# Reading a nanobody interface on a bacterial monooxygenase

A phenylalanine on one of the target's strands formed a hydrophobic meeting point for the CDR2 and CDR3 loops of the starting nanobody. The target was an antibiotic biosynthesis monooxygenase from Microbacteriaceae. All structures and binding effects described here were computed, and none was measured.

Target sequence: MPDSADPVTLIATFRAQQGQGSTVMSLISAYGEVVRAEPGNIFFDIYTDRDDSHAFVIIERYQNHDAFQQHLGGAAGAEFNSHLGPLIEGDGSELQFLRMAP

Starting nanobody: EVQLLESGGGLVQPGGSLRLSCAASGRIDSNYAVAWFRQAPGKERELVSEIITSDLITYADSVKGRFTISRDNSKNTLYLQMNSLKPEDTAVYYCNAKRLSLGSYIEYWGQGTLVTVSS

Computed backbone of the complex, before any changes:
């Protein structure tokens, strides 16, 4: 069973609307600097698909459940998402939480 | 748009049990964290228990070992089993769902259901 002291690792994905790839990259890159400065963030790594520069993949890890909850409640993330929303397909990013293999 | 409706509250004696249910009108999938909060008169609303997507479950220290949160995705329903109830558990209990996204969430609340633990 996971416990609240375990690191939280997740993948976030979204696709920029056609023509918005560079704008989204600038926005996520700036946000990434803020996230990496959070005391509980271990990493926040930004990728695009090798064959589709509009398909973004972010791999994130936080020290524990509390650190992740503090990250989610932060004002910087809310502001980032208010700007990101109109520039991406769908109704927001998708999250996939990961379990470390034994 | 998600609407949440709690049920199962009522009056129970100390040591008793209750099971709360929360039915969601919209689809609640793996992108949602779900939780129960409670608010006693004159106090701030507090987290009781939360299921983060992928089996991350937390409990307030005051309810560990006595309360159990669960969800049934096929019925789109969240539950809180409350055992060994104490007078200090008296509160309005609220169902909560958060649609998680990168760096934030959108939050939905039910109307609440009253639980009274009294002799």
């Amino acid at each position: 069973m996971p416990d609240s002291a375990d690191p939280v690792t997740l993948i976030a994905t979204f696709r920029a609307q056609q023509g918005q790839g560079s704008t989204v990259m600038s926005l996520i890159s700036a946000y990434g600097e803020v996230v990496r400065a959070e005391p509980g963030n271990i990493f926040f790594d930004i990728y695009t698909d090798r064959d589709d520069s509009h398909a973004f993949v972010i791999i994130e890890r936080y020290q524990n459940h509390d650190a992740f909850q503090q990250h989610l409640g932060g004002a910087a993330g809310a502001e980032f998402n208010s700007h990101l929303g109109p520039l991406i397909e769908g109704d927001g990013s998708e999250l996939q939480f990961l379990r470390m293999a034994p | 748009e998600v609407q949440l409706l709690e049920s199962g509250g009522g009056l129970v004696q100390p040591g008793g049990s209750l099971r709360l249910s929360c039915a969601a009108s919209g689809r609640i999938d793996s992108n949602y964290a779900v939780a129960w909060f409670r608010q006693a008169p004159g106090k701030e609303r507090e987290l009781v228990s939360e299921i983060i997507t992928s089996d991350l479950i937390t409990y307030a220290d005051s309810v560990k070992g006595r309360f159990t949160i669960s969800r049934d995705n096929s019925k789109n329903t969240l539950y809180l089993q409350m055992n060994s109830l104490k007078p200090e558990d008296t509160a309005v209990y609220y169902c909560n769902a958060k649609r998680l996204s990168l760096g934030s969430y959108i939050e939905y609340w039910g109307q609440g259901t009253l639980v009274t633990v009294s002799s």

Numbering ran sequentially along each chain, without an antibody scheme. Each candidate was made from, and compared with, the best design so far, called the reference. All mutations were in the binder.

## 1. Tyrosine in place of Thr58

Thr58 in CDR2 rested against target His65. Predicted binding was improved, and this candidate became the reference. Tyrosine kept that contact and also reached target Ser4, so its larger ring probably covered more surface.

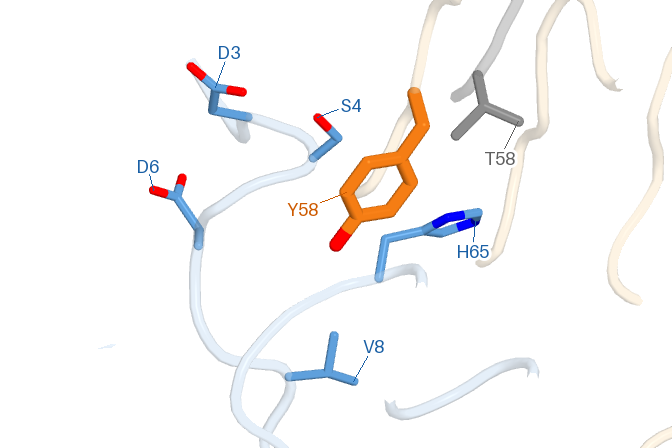
Tyrosine (orange) in place of Thr58 (gray), with target residues including Ser4 and His65 in blue. Throughout, dashed lines are the polar contacts of just the one model drawn; only those that persist from model to model count as bonds in the text.

## 2. Histidine in place of Leu56

In the reference, Leu56 of CDR2 lay against target Pro2 and Phe97. The modelled interface deteriorated sharply. Histidine only grazed target Phe97 and Leu98, suggesting that a polar ring suited this hydrophobic patch poorly.

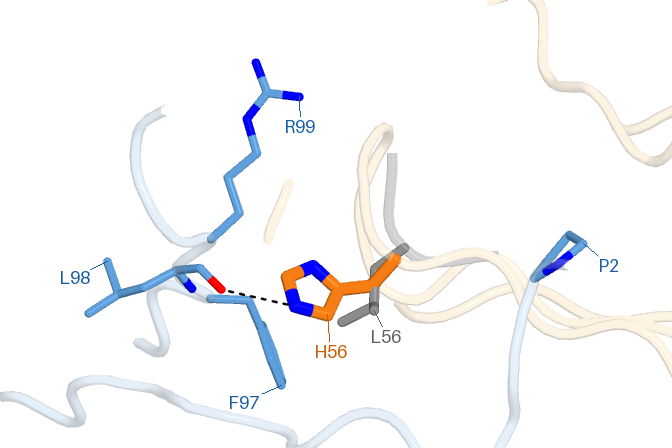
Histidine in place of Leu56, near target Pro2, Phe97 and Leu98.

## 3. Serine in place of Glu50

Glu50 in CDR2 hydrogen-bonded to His65 and Gln69 on a target helix. Predicted affinity decreased greatly. Serine held only Gln69, the pose shifted, and binder Leu102 lost contact with target Phe44 and Phe80. Glutamate's reach may have helped to orient the whole nanobody.

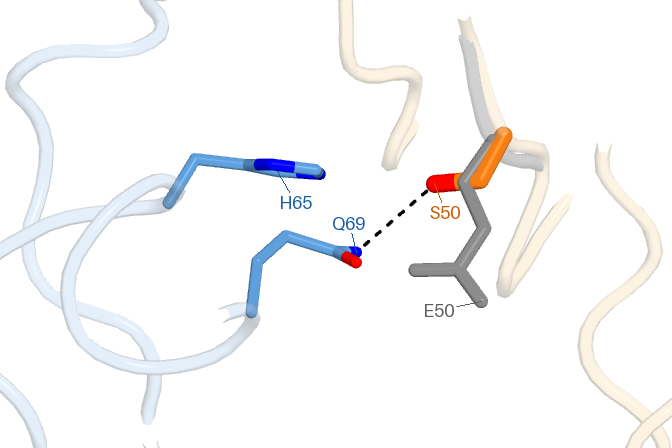
Serine in place of Glu50, near target His65 and Gln69, with the old binder laid onto the new pose.

## 4. Leucine in place of Tyr105

Tyr105 in CDR3 leaned on target Leu72. The mutation was predicted to destabilize the complex severely. Leucine still touched Leu72, so the contacts did not explain the loss, though a broad ring may have covered the helix better.

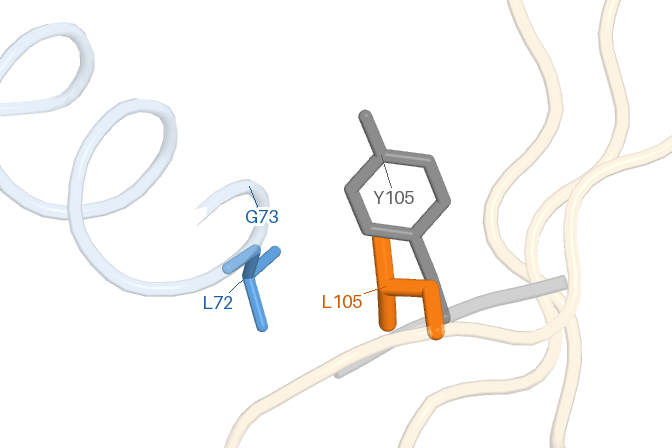
Leucine in place of Tyr105, beside target Leu72 and Gly73.

## 5. Tyrosine in place of Leu100

Leu100 in CDR3 sat against target Leu95 and Phe97. Predicted binding was much reduced. Tyrosine kept both partners, reached target Phe68 and Leu72, and hydrogen-bonded to target Gln69, while binder Ile52 lost Phe68. The ring may have crowded its neighbours despite the added contacts.

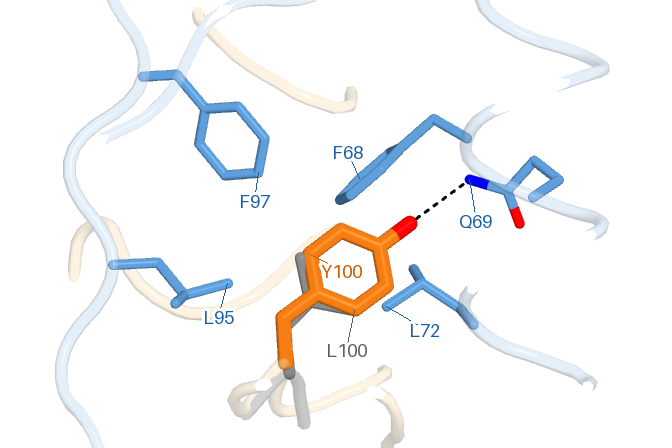
Tyrosine in place of Leu100, among target Phe68, Gln69, Leu72, Leu95 and Phe97.

## 6. Arginine in place of Lys98

Lys98 in CDR3 scarcely reached target Gln69. The modelled interface improved, and the mutation was carried forward. Arginine formed a hydrogen bond to Gln69, probably because its longer side chain brought a donor within range while keeping the positive charge.

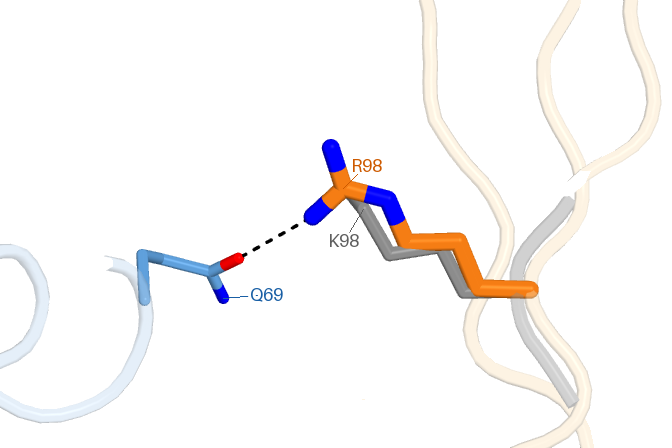
Arginine in place of Lys98, beside target Gln69.

## 7. Phenylalanine in place of Leu56

Leu56 still contacted target Pro2 and Phe97. With phenylalanine there, predicted affinity decreased. The ring retained Pro2 but lost Phe97, suggesting that shape mattered here as well as hydrophobicity.

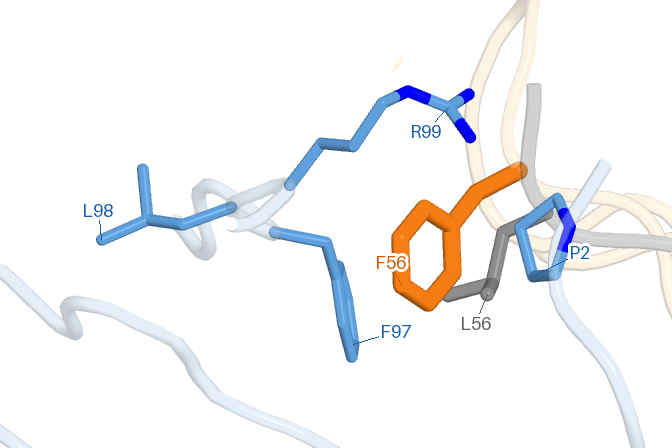
Phenylalanine in place of Leu56, near target Pro2 and Phe97.

## 8. Methionine in place of Leu56 and leucine in place of Ser101

Leu56 touched target Pro2 and Phe97, while Ser101 in CDR3 only brushed target Leu72, Asn81, Ser93 and Leu95. The pair was predicted to stabilize the complex, and both entered the reference.

Met56 added target Val8 to the existing partners, and Leu101 settled against target Asn81 and Gly92. Binder Ile57 reached target Met1, and binder Arg99 regained bonds to target Ser93 and Glu94 that the first candidate had lost. Fuller packing was a plausible cause, but neither mutation could be credited alone.

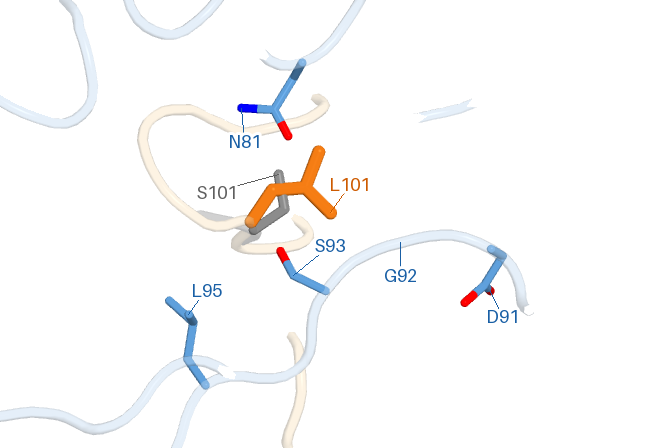
Leucine in place of Ser101, near target Asn81 and Gly92.

## 9. Phenylalanine in place of Asn31

Asn31 in CDR1 hydrogen-bonded to target Glu94. A large decrease in predicted affinity followed. Phenylalanine found no steady partner, and binder Glu50 lost its hydrogen bonds, although binder Tyr32 gained contacts. Removing a polar anchor apparently rearranged the wider interface.

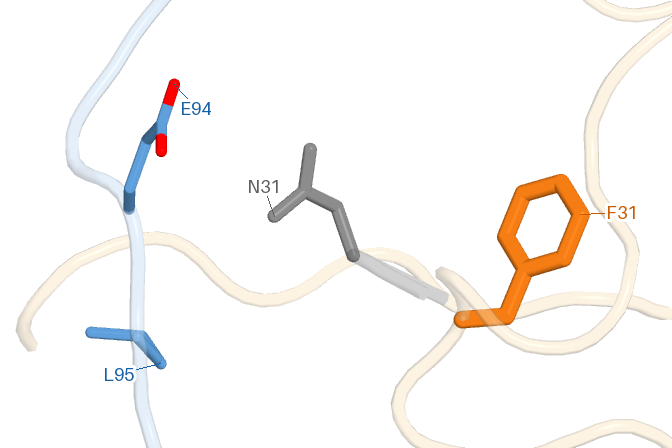
Phenylalanine in place of Asn31, near target Glu94 and Leu95.

## 10. Tyrosine in place of Gly103

Gly103 in CDR3 made only glancing contact with target residues including Tyr31, His71 and Gly77. The modelled interface deteriorated markedly. Tyrosine pressed against target Ile28, Tyr31, Phe44, Gly77 and Phe80, but binder Asn31 and Arg99 lost hydrogen bonds. Accommodating the ring may have displaced the loop or restricted a backbone that needed glycine's freedom.

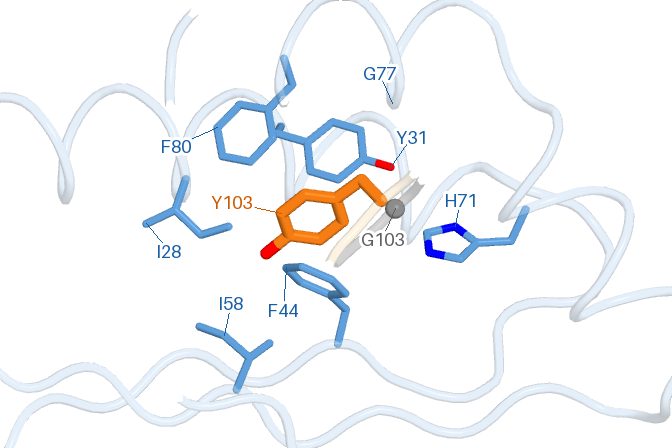
Tyrosine in place of Gly103, among target Ile28, Tyr31, Phe44 and Phe80.

## 11. Leucine in place of Met56 and threonine in place of Tyr58

Met56 contacted target Pro2, Val8 and Phe97, and Tyr58 contacted target Ser4 and His65. With both starting residues restored, predicted binding was greatly reduced. Each touched only His65, to which binder Glu50 lost its hydrogen bond. Packing near the target's N-terminus probably mattered, although the two effects were not separated.

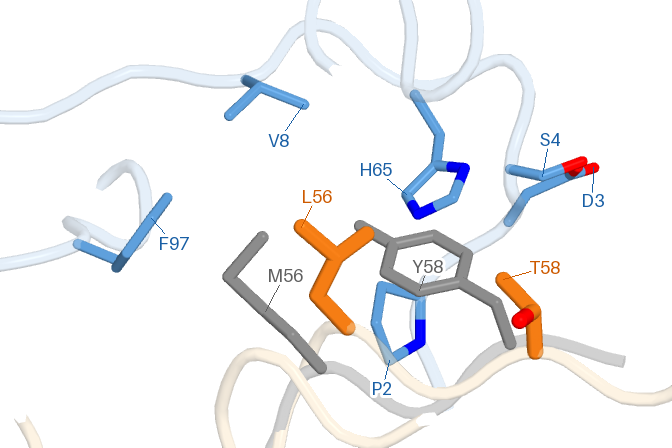
Leucine in place of Met56 and threonine in place of Tyr58, near target Pro2, Ser4, Val8, His65 and Phe97.

## 12. Valine in place of Ile57

Ile57 in CDR2 lay against target Met1. Predicted binding was essentially unchanged, and the reference was retained. The shorter valine merely skimmed target Pro2, implying that the Met1 contact contributed little.

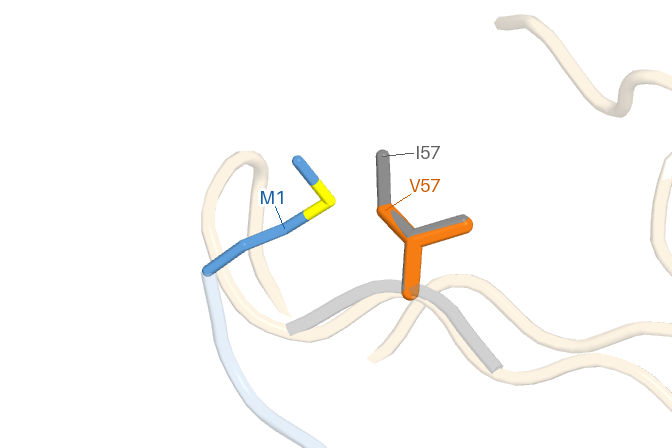
Valine in place of Ile57, with target Met1.

## 13. Leucine in place of Ser104

Ser104 in CDR3 hydrogen-bonded to target Asn81. Predicted affinity decreased steeply. Leucine hardly touched Asn81, and binder Asn31 and Arg99 lost their bonds to target Glu94. The position seemed to need a small polar group.

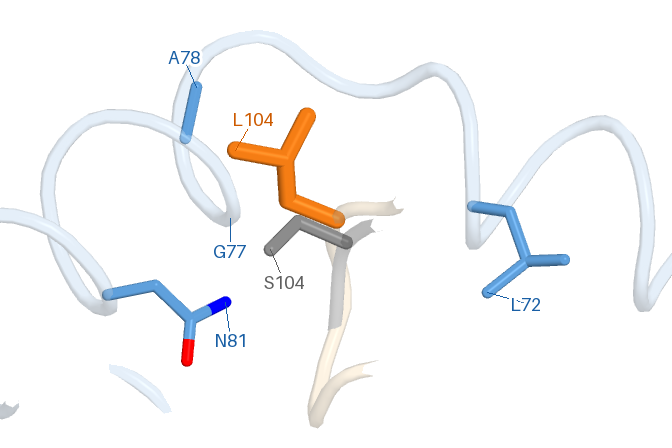
Leucine in place of Ser104, near target Ala78 and Asn81.

## 14. Tyrosine in place of Leu101

Leu101 rested on target Asn81 and Gly92. Predicted binding stayed about the same, so leucine remained in the reference. Tyrosine kept only Gly92, and the binder's bonds to target Glu94 disappeared. The contacts did not explain this tolerance, which cautioned against blaming other losses on Glu94 alone.

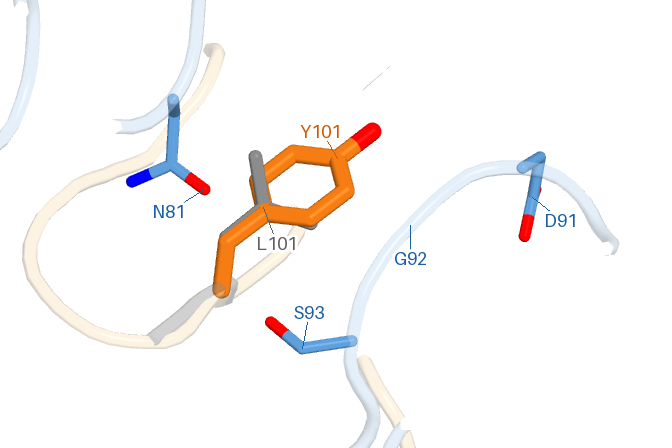
Tyrosine in place of Leu101, near target Asn81 and Gly92.

## 15. Arginine in place of Ser104

Ser104 still held its hydrogen bond to target Asn81. This mutation was predicted to destabilize the complex greatly. No reliable binding geometry emerged, so new contacts could not be assigned. Like leucine, arginine may simply have been too large.

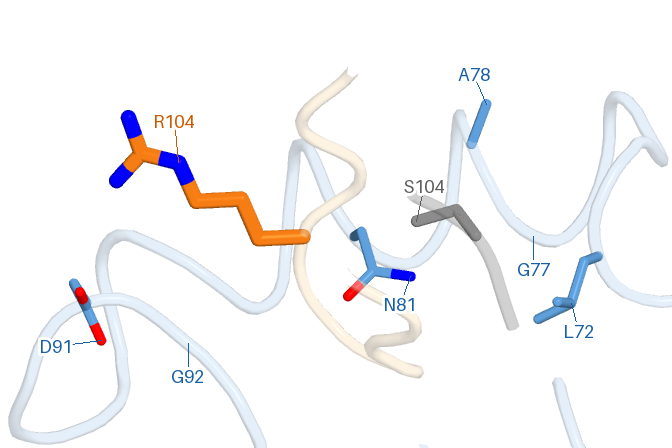
Arginine in place of Ser104, laid onto the earlier design's pose near target Ala78 and Asn81.

## 16. Methionine in place of Glu50 and leucine in place of Asp55

Glu50 hydrogen-bonded to target His65 and Gln69, while Asp55 in CDR2 formed a salt bridge with the target's Arg99. The modelled interface deteriorated. Methionine lay against Gln69, and leucine scarcely met target Pro2 and Arg99. Nonpolar side chains probably could not compensate for the lost polar bonds, but each mutation's share was unknown.

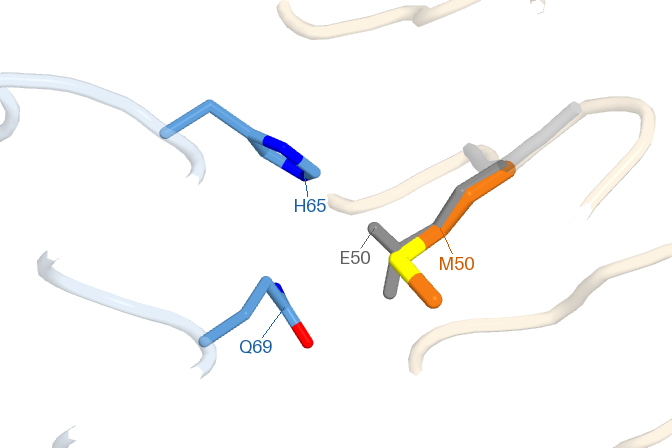
Methionine in place of Glu50, beside target His65 and Gln69.

## 17. Glycine in place of Arg99

The binder's Arg99 in CDR3 formed salt bridges with target Asp91 and Glu94 and a hydrogen bond to the backbone of target Ser93. Predicted binding was drastically reduced. The nanobody could no longer be placed with confidence. Glycine removed the charge facing this acidic patch and may also have loosened the loop.

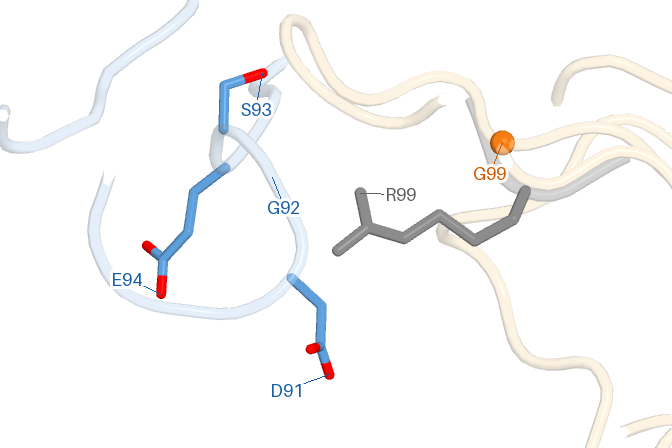
Glycine in place of binder Arg99, near target Asp91, Ser93 and Glu94.

## The final design and the target's preferences

Candidate 8 was the best overall, carrying Met56, Tyr58, Arg98 and Leu101. Its predicted binding was greatly improved over the start, and its interface was modelled with confidence.

Final nanobody: EVQLLESGGGLVQPGGSLRLSCAASGRIDSNYAVAWFRQAPGKERELVSEIITSDMIYYADSVKGRFTISRDNSKNTLYLQMNSLKPEDTAVYYCNARRLLLGSYIEYWGQGTLVTVSS

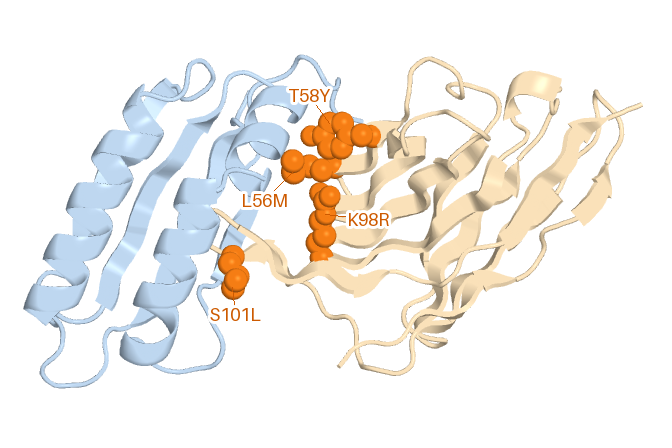
The final complex, with the target pale blue, the binder pale orange and side chains differing from the start as orange spheres.

The predictions favored aliphatic side chains around target Phe97: leucine at binder position 100 and methionine at 56, the latter tested only alongside another mutation. Tyrosines were favored at binder positions 58 and 105, against target His65 and Leu72. Binder Leu102 nestled among target Ala12, Phe14, Phe44, Ile58 and Phe80 and looked like an anchor, although it was never mutated.

Around this packing, the predictions favored polar partners on the binder: Glu50 for target His65 and Gln69, Arg98 for target Gln69, Arg99 and Asn31 for the acidic patch, and a small Ser104 for target Asn81. Binder positions 57 and 101 tolerated valine and tyrosine, respectively. The models disfavored rings at binder positions 31, 56 and 100, bulk at 103 and 104, and removal of the charged side chains at 50 and 99.